Side-chain swaps in an antibody against a heavy metal-associated domain

The target is a heavy metal-associated domain-containing protein from Latilactobacillus.

Target sequence: MTQIVKITGMKCDGCTQNVQERFSKIAGVQSVEVSLEQKQATLQTATEIEHATLAAALEGTHYTVD

Starting antibody Fv, numbered sequentially along each chain: VH: QVQLVQSGAEVVKPGASVKVSCKASGYTSSNGIIHWVRQAPGQGLEWIGSIGLLTGGTNYAQKFQGRATLTVDTSISTAYMELSRLRSDDTAVYYCTRRFYGRDELYGVWGKGTTVTVSS VL: DIVMTQTPLSLSVTPGQPASISCKSSQSLLDDFGDNFLSWYLQKPGQSPQSLIYKASNRFSGVPDRFSGSGSGTDFTLKISRVEAEDVGVYYCGQSMFRPYTFGSGTKVEIK

This is the structural model for those sequences.
């Protein structure tokens, strides 16, 4: 399934690589594509990933899951 | 193993277009961001743009905006780069490349390159 | 565009000796989180590039530990602790902080 996640705080392409890296490590995430312009990550997943799990992946960063 | 398989060499005339393919294959998800980089003979590396295999979202270096067109066929996990209005200084090897995670390690994969020769 | 300047342009090394390559960027590659978006690549003669280092100091999977990267902000270094014959080729640094992504002009490493 495809899950769209809005993200605040990404300011450069490096930011998108960081988000992609962190979300790719989540169990059940098959692929991640991050758009700086749309301020979102698009995930291909087996099941929907809970907001708390997504937020935990971004702990210690300036990026937040909306 | 993840591989990027590129289409074969092309010889084209000035003013024409060329379309290069890059097929992602292997165990892991074949979706992801594909970057296109070229290398003219005896020269360094030049980034053309990127495309998402999942979404088709594109980014282009300004130098190539309007001449390069990146597309995907998600059903076969293949990215394409088309370059139009070719000039002799477009002669180069064109590479596709991506990164992916496996077991907490980052892998970098490059295609073997597609030689495009623009010749009168 | 971010200009990437590599030094030296070429390097001739006795087998088993260390080598060091410098890369300087015209703008900081350090983000607010403390990551540097600087990568190193090797292009062996007649081959496509291969990825060595990401985020200035992390090796890609399969890259031998004799390769190490260091530096931050605008100044970066690739070190090869003991150069082997298979390490011959052109080394490039590249930045992915801001589009367009840009590369250094390369450092050719040879065995003497």
């Amino acid at each position: 399934m495809t899950q769209i996640v809005k993200i605040t705080g990404m300011k450069c392409d490096g930011c998108t690589q960081n988000v992609q890296e962190r979300f790719s490590k989540i169990a059940g995430v098959q692929s991640v594509e991050v758009s700086l312009e749309q301020k979102q990550a698009t995930l291909q997943t087996a099941t929907e990933i809970e907001h708390a799990t997504l937020a935990a992946a971004l702990e210690g960063t300036h990026y937040t899951v909306d | 193993q993840v591989q990027l398989v590129q289409s074969g060499a092309e010889v084209v005339k000035p003013g024409a277009s060329v379309k290069v393919s890059c097929k992602a294959s292997g165990y892991t998800s074949s979706n992801g961001i594909i970057h296109w980089v070229r290398q003219a003979p005896g020269q360094g590396l030049e980034w053309i743009g990127s495309i998402g295999l999942l979404t088709g979202g594109t980014n282009y270096a300004q130098k190539f905006q309007g001449r390069a067109t990146l597309t995907v066929d998600t059903s076969i996990s293949t990215a394409y780069m088309e370059l139009s209005r070719l000039r002799s200084d477009d002669t180069a090897v064109y590479y596709c490349t991506r990164r992916f995670y496996g077991r907490d390690e980052l892998y970098g994969v490059w295609g073997k390159g597609t030689t495009v020769t623009v010749s009168s | 565009d971010i200009v990437m300047t590599q030094t030296p342009l070429s390097l001739s090394v006795t087998p088993g000796q260390p080598a060091s390559i410098s890369c300087k960027s015209s703008q900081s590659l350090l983000d607010d989180f403390g990551d540097n978006f600087l990568s190193w690549y090797l292009q062996k003669p007649g081959q496509s590039p291969q990825s060595l280092i990401y985020k200035a100091s992390n090796r890609f999977s399969g890259v031998p530990d004799r390769f190490s990267g260091s530096g931050s902000g605008t100044d970066f270094t690739l070190k090869i602790s003991r150069v082997e014959a298979e390490d011959v080729g052109v080394y490039y640094c590249g930045q992915s902080m801001f589009r367009p992504y840009t590369f250094g002009s390369g450092t050719k490493v040879e065995i003497k």

Every structure and binding effect here is a computer prediction, not a measurement.

With the starting antibody as the baseline, how does light Asp32Glu + Ser96His + Arg99Asn fare?

Prediction: The mutant is a poorer predicted binder and is set aside. Light Arg99, in CDR-L3, forms salt bridges with target Asp13 and Glu37, whereas neutral Asn only grazes Asp13. Light His96 still hydrogen-bonds to target Gln17 but loses serine's backbone bond, and position 32 stays peripheral. The lost charge is a plausible cause, though not isolated.

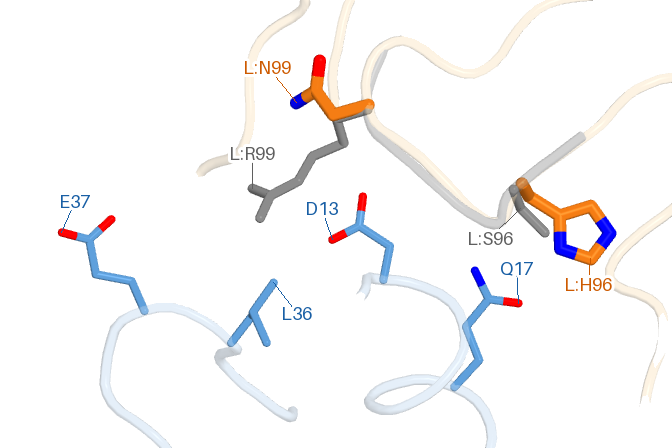
Light Ser96His and Arg99Asn with target Asp13, Gln17, Leu36 and Glu37, showing old side chains in gray, new ones in orange and the target in blue. The close-ups each come from a single predicted structure, whose polar contacts are dashed; the text goes by what most predictions agree on, which may be fewer bonds.

What comes of heavy Asn31Ser + Gly57Asn + Asp104Pro?

Prediction: Modelled binding is about the same, so the baseline stays. Heavy position 31 trades a hydrogen bond to target Gln44 for packing against target Ser31. Heavy Asn57 adds a bond to target Gln38, and Pro104 makes no lasting contact. Gains and losses may cancel.

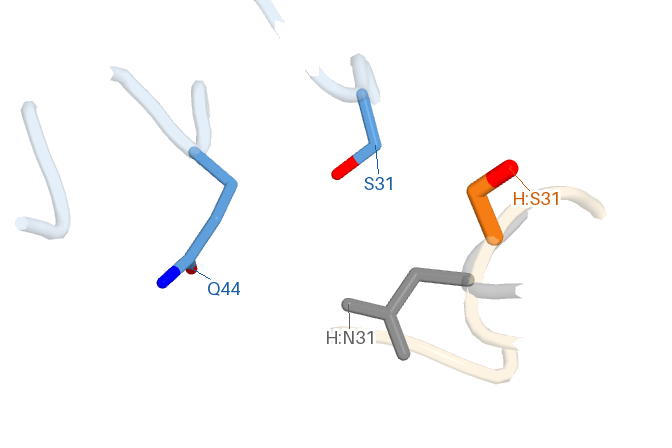
Heavy Asn31Ser with target Ser31 and Gln44.

What about heavy Thr55Gly + Tyr101His + Asp104Glu?

Prediction: This is a poorer predicted binder. Heavy Thr55, in CDR-H2, packs against target Glu33 and Thr42 and bonds to Glu33 through side chain and backbone; glycine keeps only the backbone bond. Heavy Tyr101 covers target Glu21, Ser24 and Lys25, but the smaller histidine covers only Glu21. Heavy Glu104 sits clear. Both shrunken side chains probably contribute.

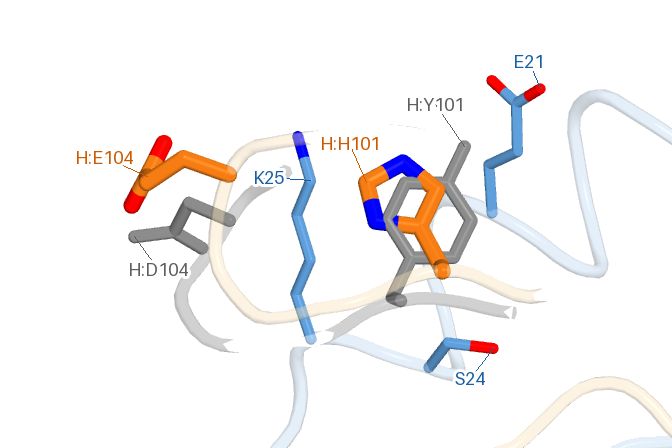
Heavy Tyr101His and Asp104Glu with target Glu21, Ser24 and Lys25.

What does heavy Gly52Ala do alone?

Prediction: It makes a poorer predicted binder. Glycine hardly meets target Glu33, while alanine presses against it. The added methyl may crowd a carboxylate that the neighbouring CDR-H2 backbone holds by hydrogen bonds.

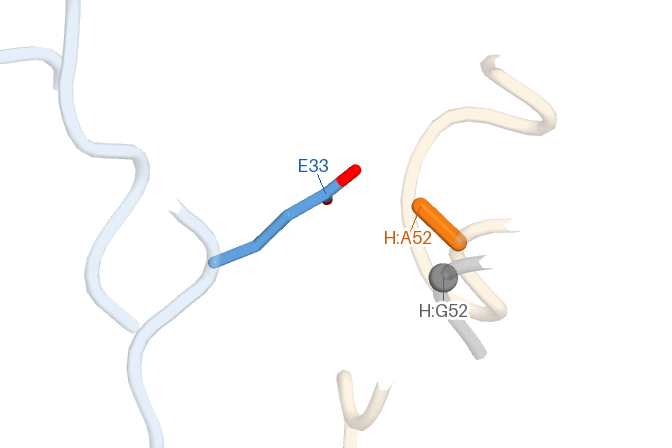
Heavy Gly52Ala with target Glu33.

How does light Phe33Tyr + Lys55Ile compare?

Prediction: The mutant is a far poorer predicted binder, with no reliable bound arrangement. In the baseline, light Phe33 rests on target Thr61, and light Lys55 bonds to target Asn18 and pairs with Glu21. The swaps add a hydroxyl to the ring and put a hydrocarbon beside polar partners; either could be responsible.

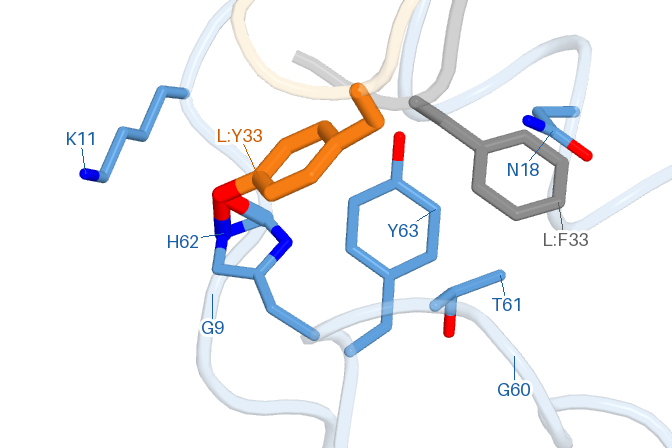
Light Phe33Tyr with target Asn18, Gly60, Thr61, His62 and Tyr63.

What happens with light Asp35His + Phe37Asn?

Prediction: A poorer predicted binder results. In CDR-L1, His35 loses aspartate's hydrogen bond to target Asn18. Light Phe37 lies against Gly14, Gln17 and Asn18 of the target helix, which the short Asn scarcely reaches. Light Lys55 and Ser96 also lose bonds, suggesting a looser hold on this helix despite new contacts elsewhere.

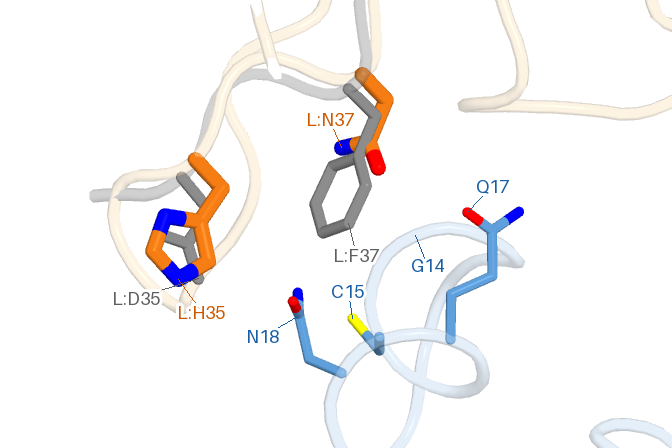
Light Phe37Asn and Asp35His with target Gly14, Cys15, Gln17 and Asn18.

Where does light Asp35Ser + Arg99Asp land?

Prediction: It is a far poorer predicted binder, and the model finds no convincing complex. Light Asp35's bond to target Asn18 is at risk, and an acid replaces the arginine that faces target Asp13 and Glu37. Charge repulsion is a likely, unproven explanation.

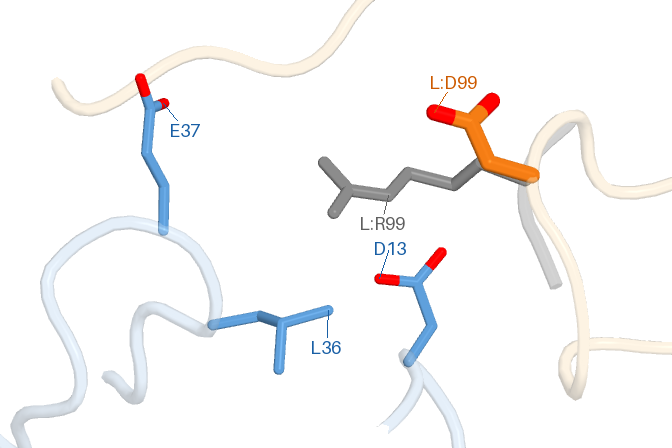
Light Arg99Asp with target Asp13, Leu36 and Glu37.

And light Phe37Gln + Lys55Asn?

Prediction: Predicted binding is roughly level, and the baseline stands. Light Asn55 gives up lysine's links to target Asn18 and Glu21. Light Gln37, longer than the Asn tried earlier, packs on target Gly14 and bonds to its backbone, while light Asp32 gains contacts with target Cys15 and Tyr63. These may compensate, so neither the ring nor the lysine appears indispensable.

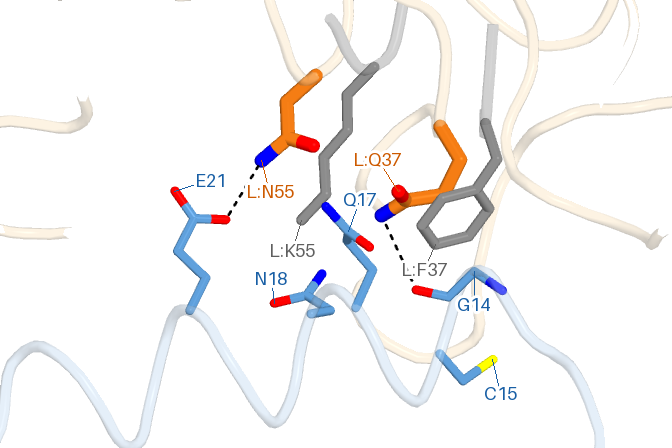
Light Phe37Gln and Lys55Asn with target Gly14, Cys15, Gln17, Asn18 and Glu21.

What is the effect of heavy Asn31Tyr + light Asp32Asn + light Ser96Thr?

Prediction: This mutant is a better predicted binder and becomes the baseline. Heavy Tyr31 lays a ring against target Gln44 in place of a hydrogen bond. Light Thr96 keeps serine's bonds to target Gln17 while adding a methyl, and light Asn32 has no lasting contact. Closer packing may help, but no single swap can be credited.

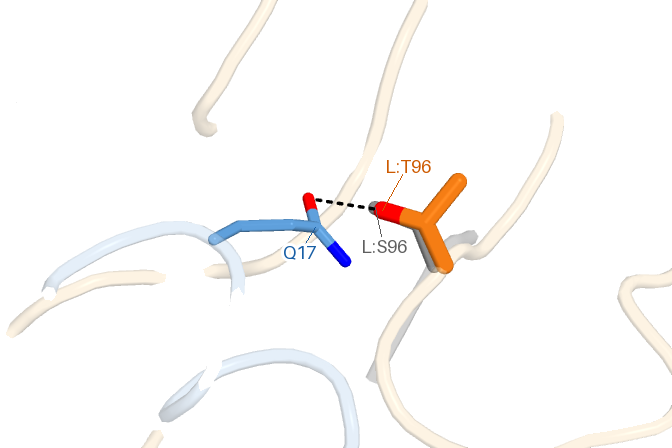
Light Ser96Thr with target Gln17.

How does heavy Gly57Asn + light Asn32Asp perform?

Prediction: The pair gives a better predicted binder and is carried forward. Heavy Asn57 supplies an amide that hydrogen-bonds to target Gln38, out of glycine's reach. The restored light Asp32 brushes target His62, and light Asp35 lets go of target Asn18. The new bond may help, although it appeared earlier, among other swaps, without net gain.

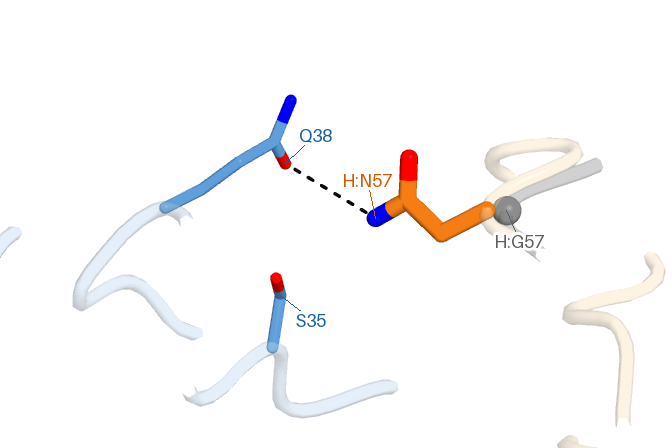
Heavy Gly57Asn with target Ser35 and Gln38.

What follows from heavy Ser29Leu?

Prediction: The result is a far poorer predicted binder. Heavy Ser29 only skims target Gln30 and Ser31, and leucine makes no stable contact, which hardly explains so large a drop. Heavy Ile33 also leaves target Glu33, and light Phe33 leaves target His62 and Tyr63, so the bulkier residue may reshape CDR-H1 and shift the antibody.

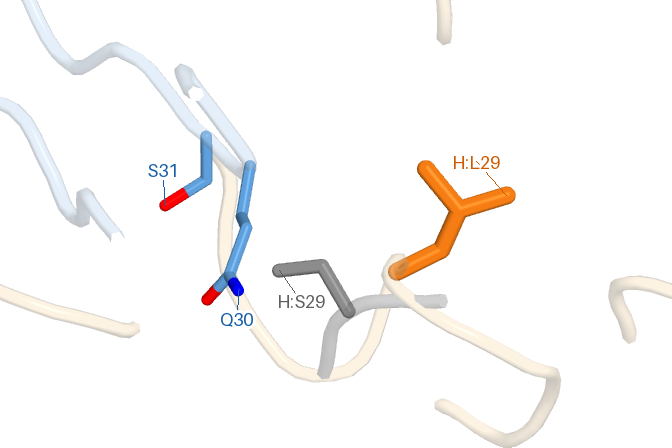
Heavy Ser29Leu with target Gln30 and Ser31.

How about heavy Asp104Pro + light Met97Leu?

Prediction: This is a far poorer predicted binder. Light Leu97 keeps methionine's packing on target Cys12 and its backbone bond to Asp13, and heavy position 104 stays off the target, so local contacts offer no explanation. Farther away, heavy Gly32 and Ile33 lose target Glu33, and heavy Tyr31 slides off target Gln44.

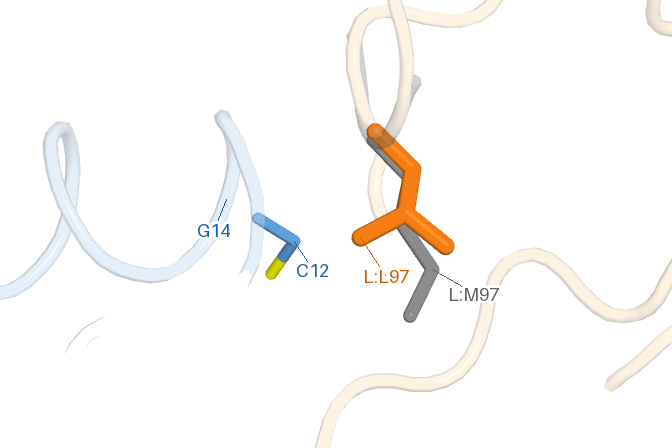
Light Met97Leu with target Cys12 and Gly14.

What does heavy Asp104Pro + Glu105Tyr bring?

Prediction: It is a comparable predicted binder, leaving the baseline in place. Neither CDR-H3 position holds the target before or after. Proline's apparent tolerance here casts suspicion on the branched light Leu97 in the previous mutant, though that swap is never tested alone.

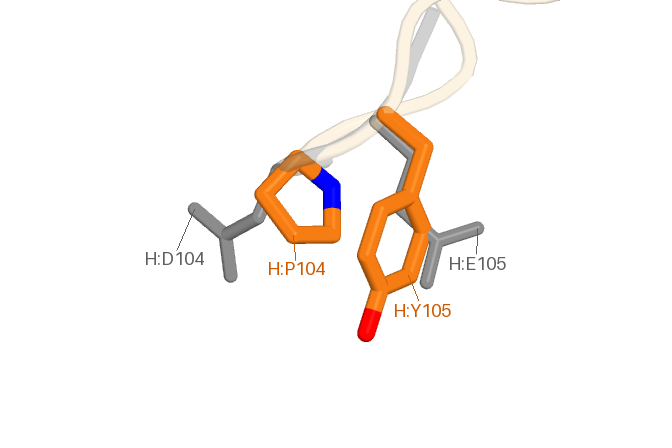
Heavy Asp104Pro and Glu105Tyr, with no target residue near enough to draw.

How does heavy Tyr31Pro + heavy Gly32Lys + light Asp32His turn out?

Prediction: The mutant is a far poorer predicted binder. Heavy Pro31 meets target Ser31 instead of Gln44. Heavy Lys32 loses glycine's backbone bond to target Glu33 and forms no salt bridge in return, and heavy Ile33 loses its packing there too. Light His32 does settle against target His62, but a distorted CDR-H1 probably outweighs this.

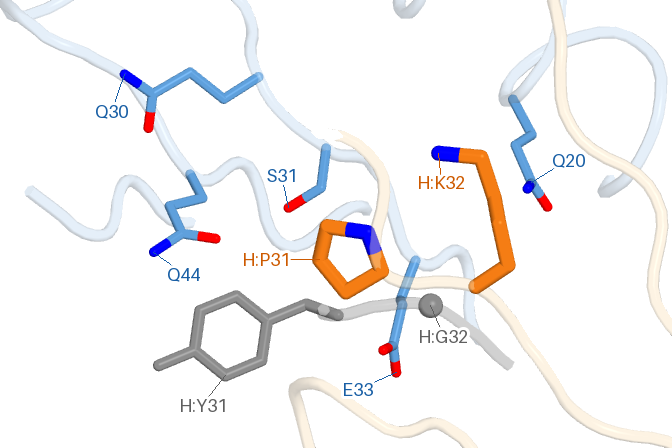
Heavy Tyr31Pro and Gly32Lys with target Gln20, Gln30, Ser31, Glu33 and Gln44.

What of heavy Ile33Glu + light Lys55Arg?

Prediction: These swaps yield a poorer predicted binder. Heavy Ile33 packs against target Glu33; its acidic replacement does not, perhaps because like charges repel, and neighbouring CDR-H1 contacts rearrange. Light Arg55 keeps the salt bridge to target Glu21 but drops the bond to Asn18.

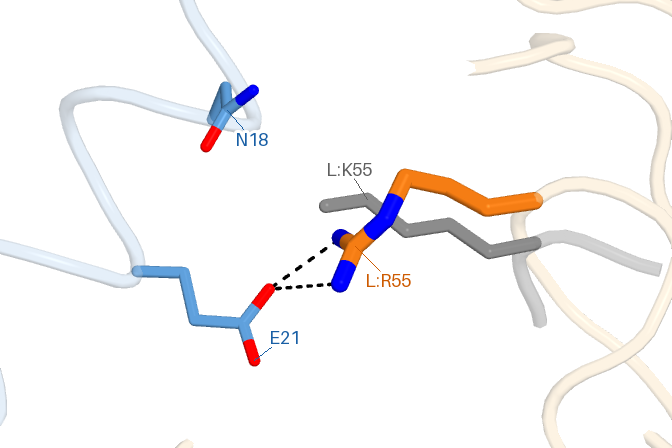
Light Lys55Arg with target Asn18 and Glu21.

What does light Phe33Ile do by itself?

Prediction: It is a better predicted binder and takes over as the baseline. The phenylalanine lies against target Thr61, His62 and Tyr63, while isoleucine keeps only Thr61. Reduced contact does not itself explain the gain, but a compact hydrophobic side chain may fit this loop more comfortably than a ring.

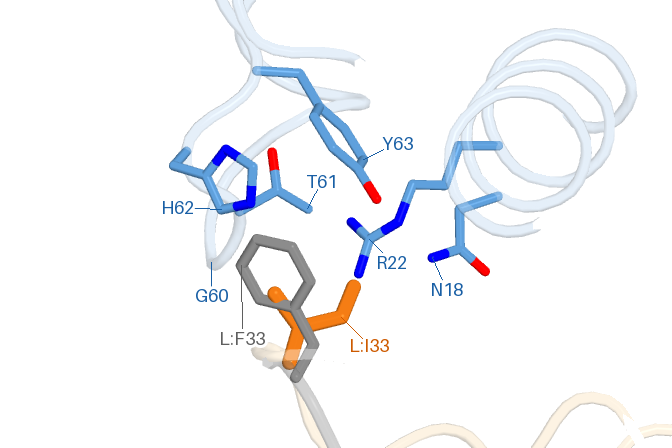
Light Phe33Ile with target Asn18, Arg22, Gly60, Thr61, His62 and Tyr63.

How does heavy Leu53Met + heavy Arg99Pro + light Phe98His fare?

Prediction: It is a poorer predicted binder, so the baseline holds. Heavy Met53 retains the backbone bond to target Glu33, and heavy Pro99 loses only a faint touch on target Gln17. Light His98, more polar than phenylalanine, no longer packs on target Cys12, and nearby bonds to target Asp13 and Gly14 rearrange. That lost packing may matter, as may proline's constraint on CDR-H3.

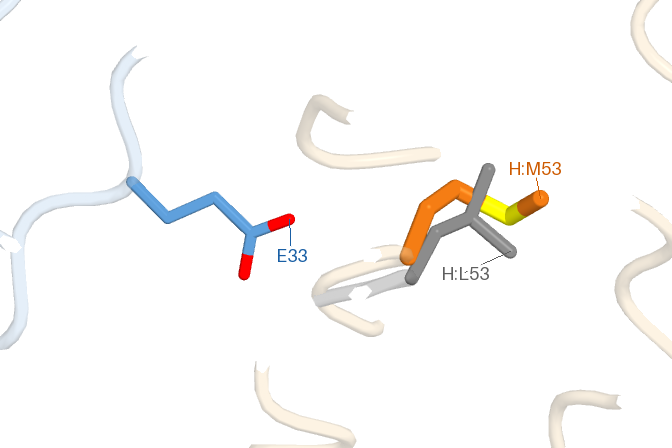
Heavy Leu53Met with target Glu33.

The best design overall carries heavy Asn31Tyr + Gly57Asn and light Phe33Ile + Ser96Thr. It is a far better predicted binder than the start, with a confidently modelled interface.

Final sequence: VH: QVQLVQSGAEVVKPGASVKVSCKASGYTSSYGIIHWVRQAPGQGLEWIGSIGLLTGNTNYAQKFQGRATLTVDTSISTAYMELSRLRSDDTAVYYCTRRFYGRDELYGVWGKGTTVTVSS VL: DIVMTQTPLSLSVTPGQPASISCKSSQSLLDDIGDNFLSWYLQKPGQSPQSLIYKASNRFSGVPDRFSGSGSGTDFTLKISRVEAEDVGVYYCGQTMFRPYTFGSGTKVEIK

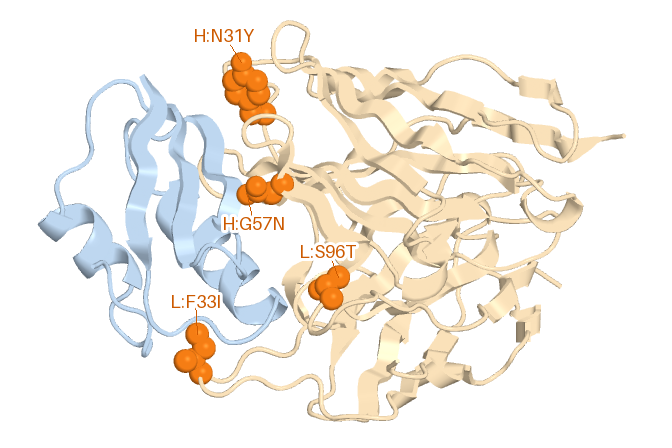
The final complex, with the target pale blue, the antibody pale orange and side chains that differ from the start as orange spheres.

On the target's strands, the predictions favor surrounding Glu33 with backbone hydrogen bonds from heavy Gly32, Leu53, Leu54 and Thr55, plus the threonine's hydroxyl and hydrophobic packing from heavy Ile33. Every mutant that loses this isoleucine contact is a poorer predicted binder. Nearby, they favor heavy Tyr31 against target Gln44 and heavy Asn57 bonding to target Gln38, though neither is tested alone.

Around the target's helix and loops, they favor a positive light Arg99 for Asp13 and Glu37, hydrophobic light Met97 and Phe98 for Cys12, and a small hydroxyl residue at light 96 for Gln17. Heavy Tyr101 offers a broad ring to target Gln20, Glu21 and Ser24, and compact light Ile33 suits target Thr61. Light Phe37 and Lys55 also hold the helix, but can be replaced together by Gln and Asn.

The clearest things to avoid are added bulk at heavy Gly52 and Ser29. With less certainty, the predictions also disfavor acids facing the target's acids, proline and lysine at heavy 31 and 32, and leucine at light 97.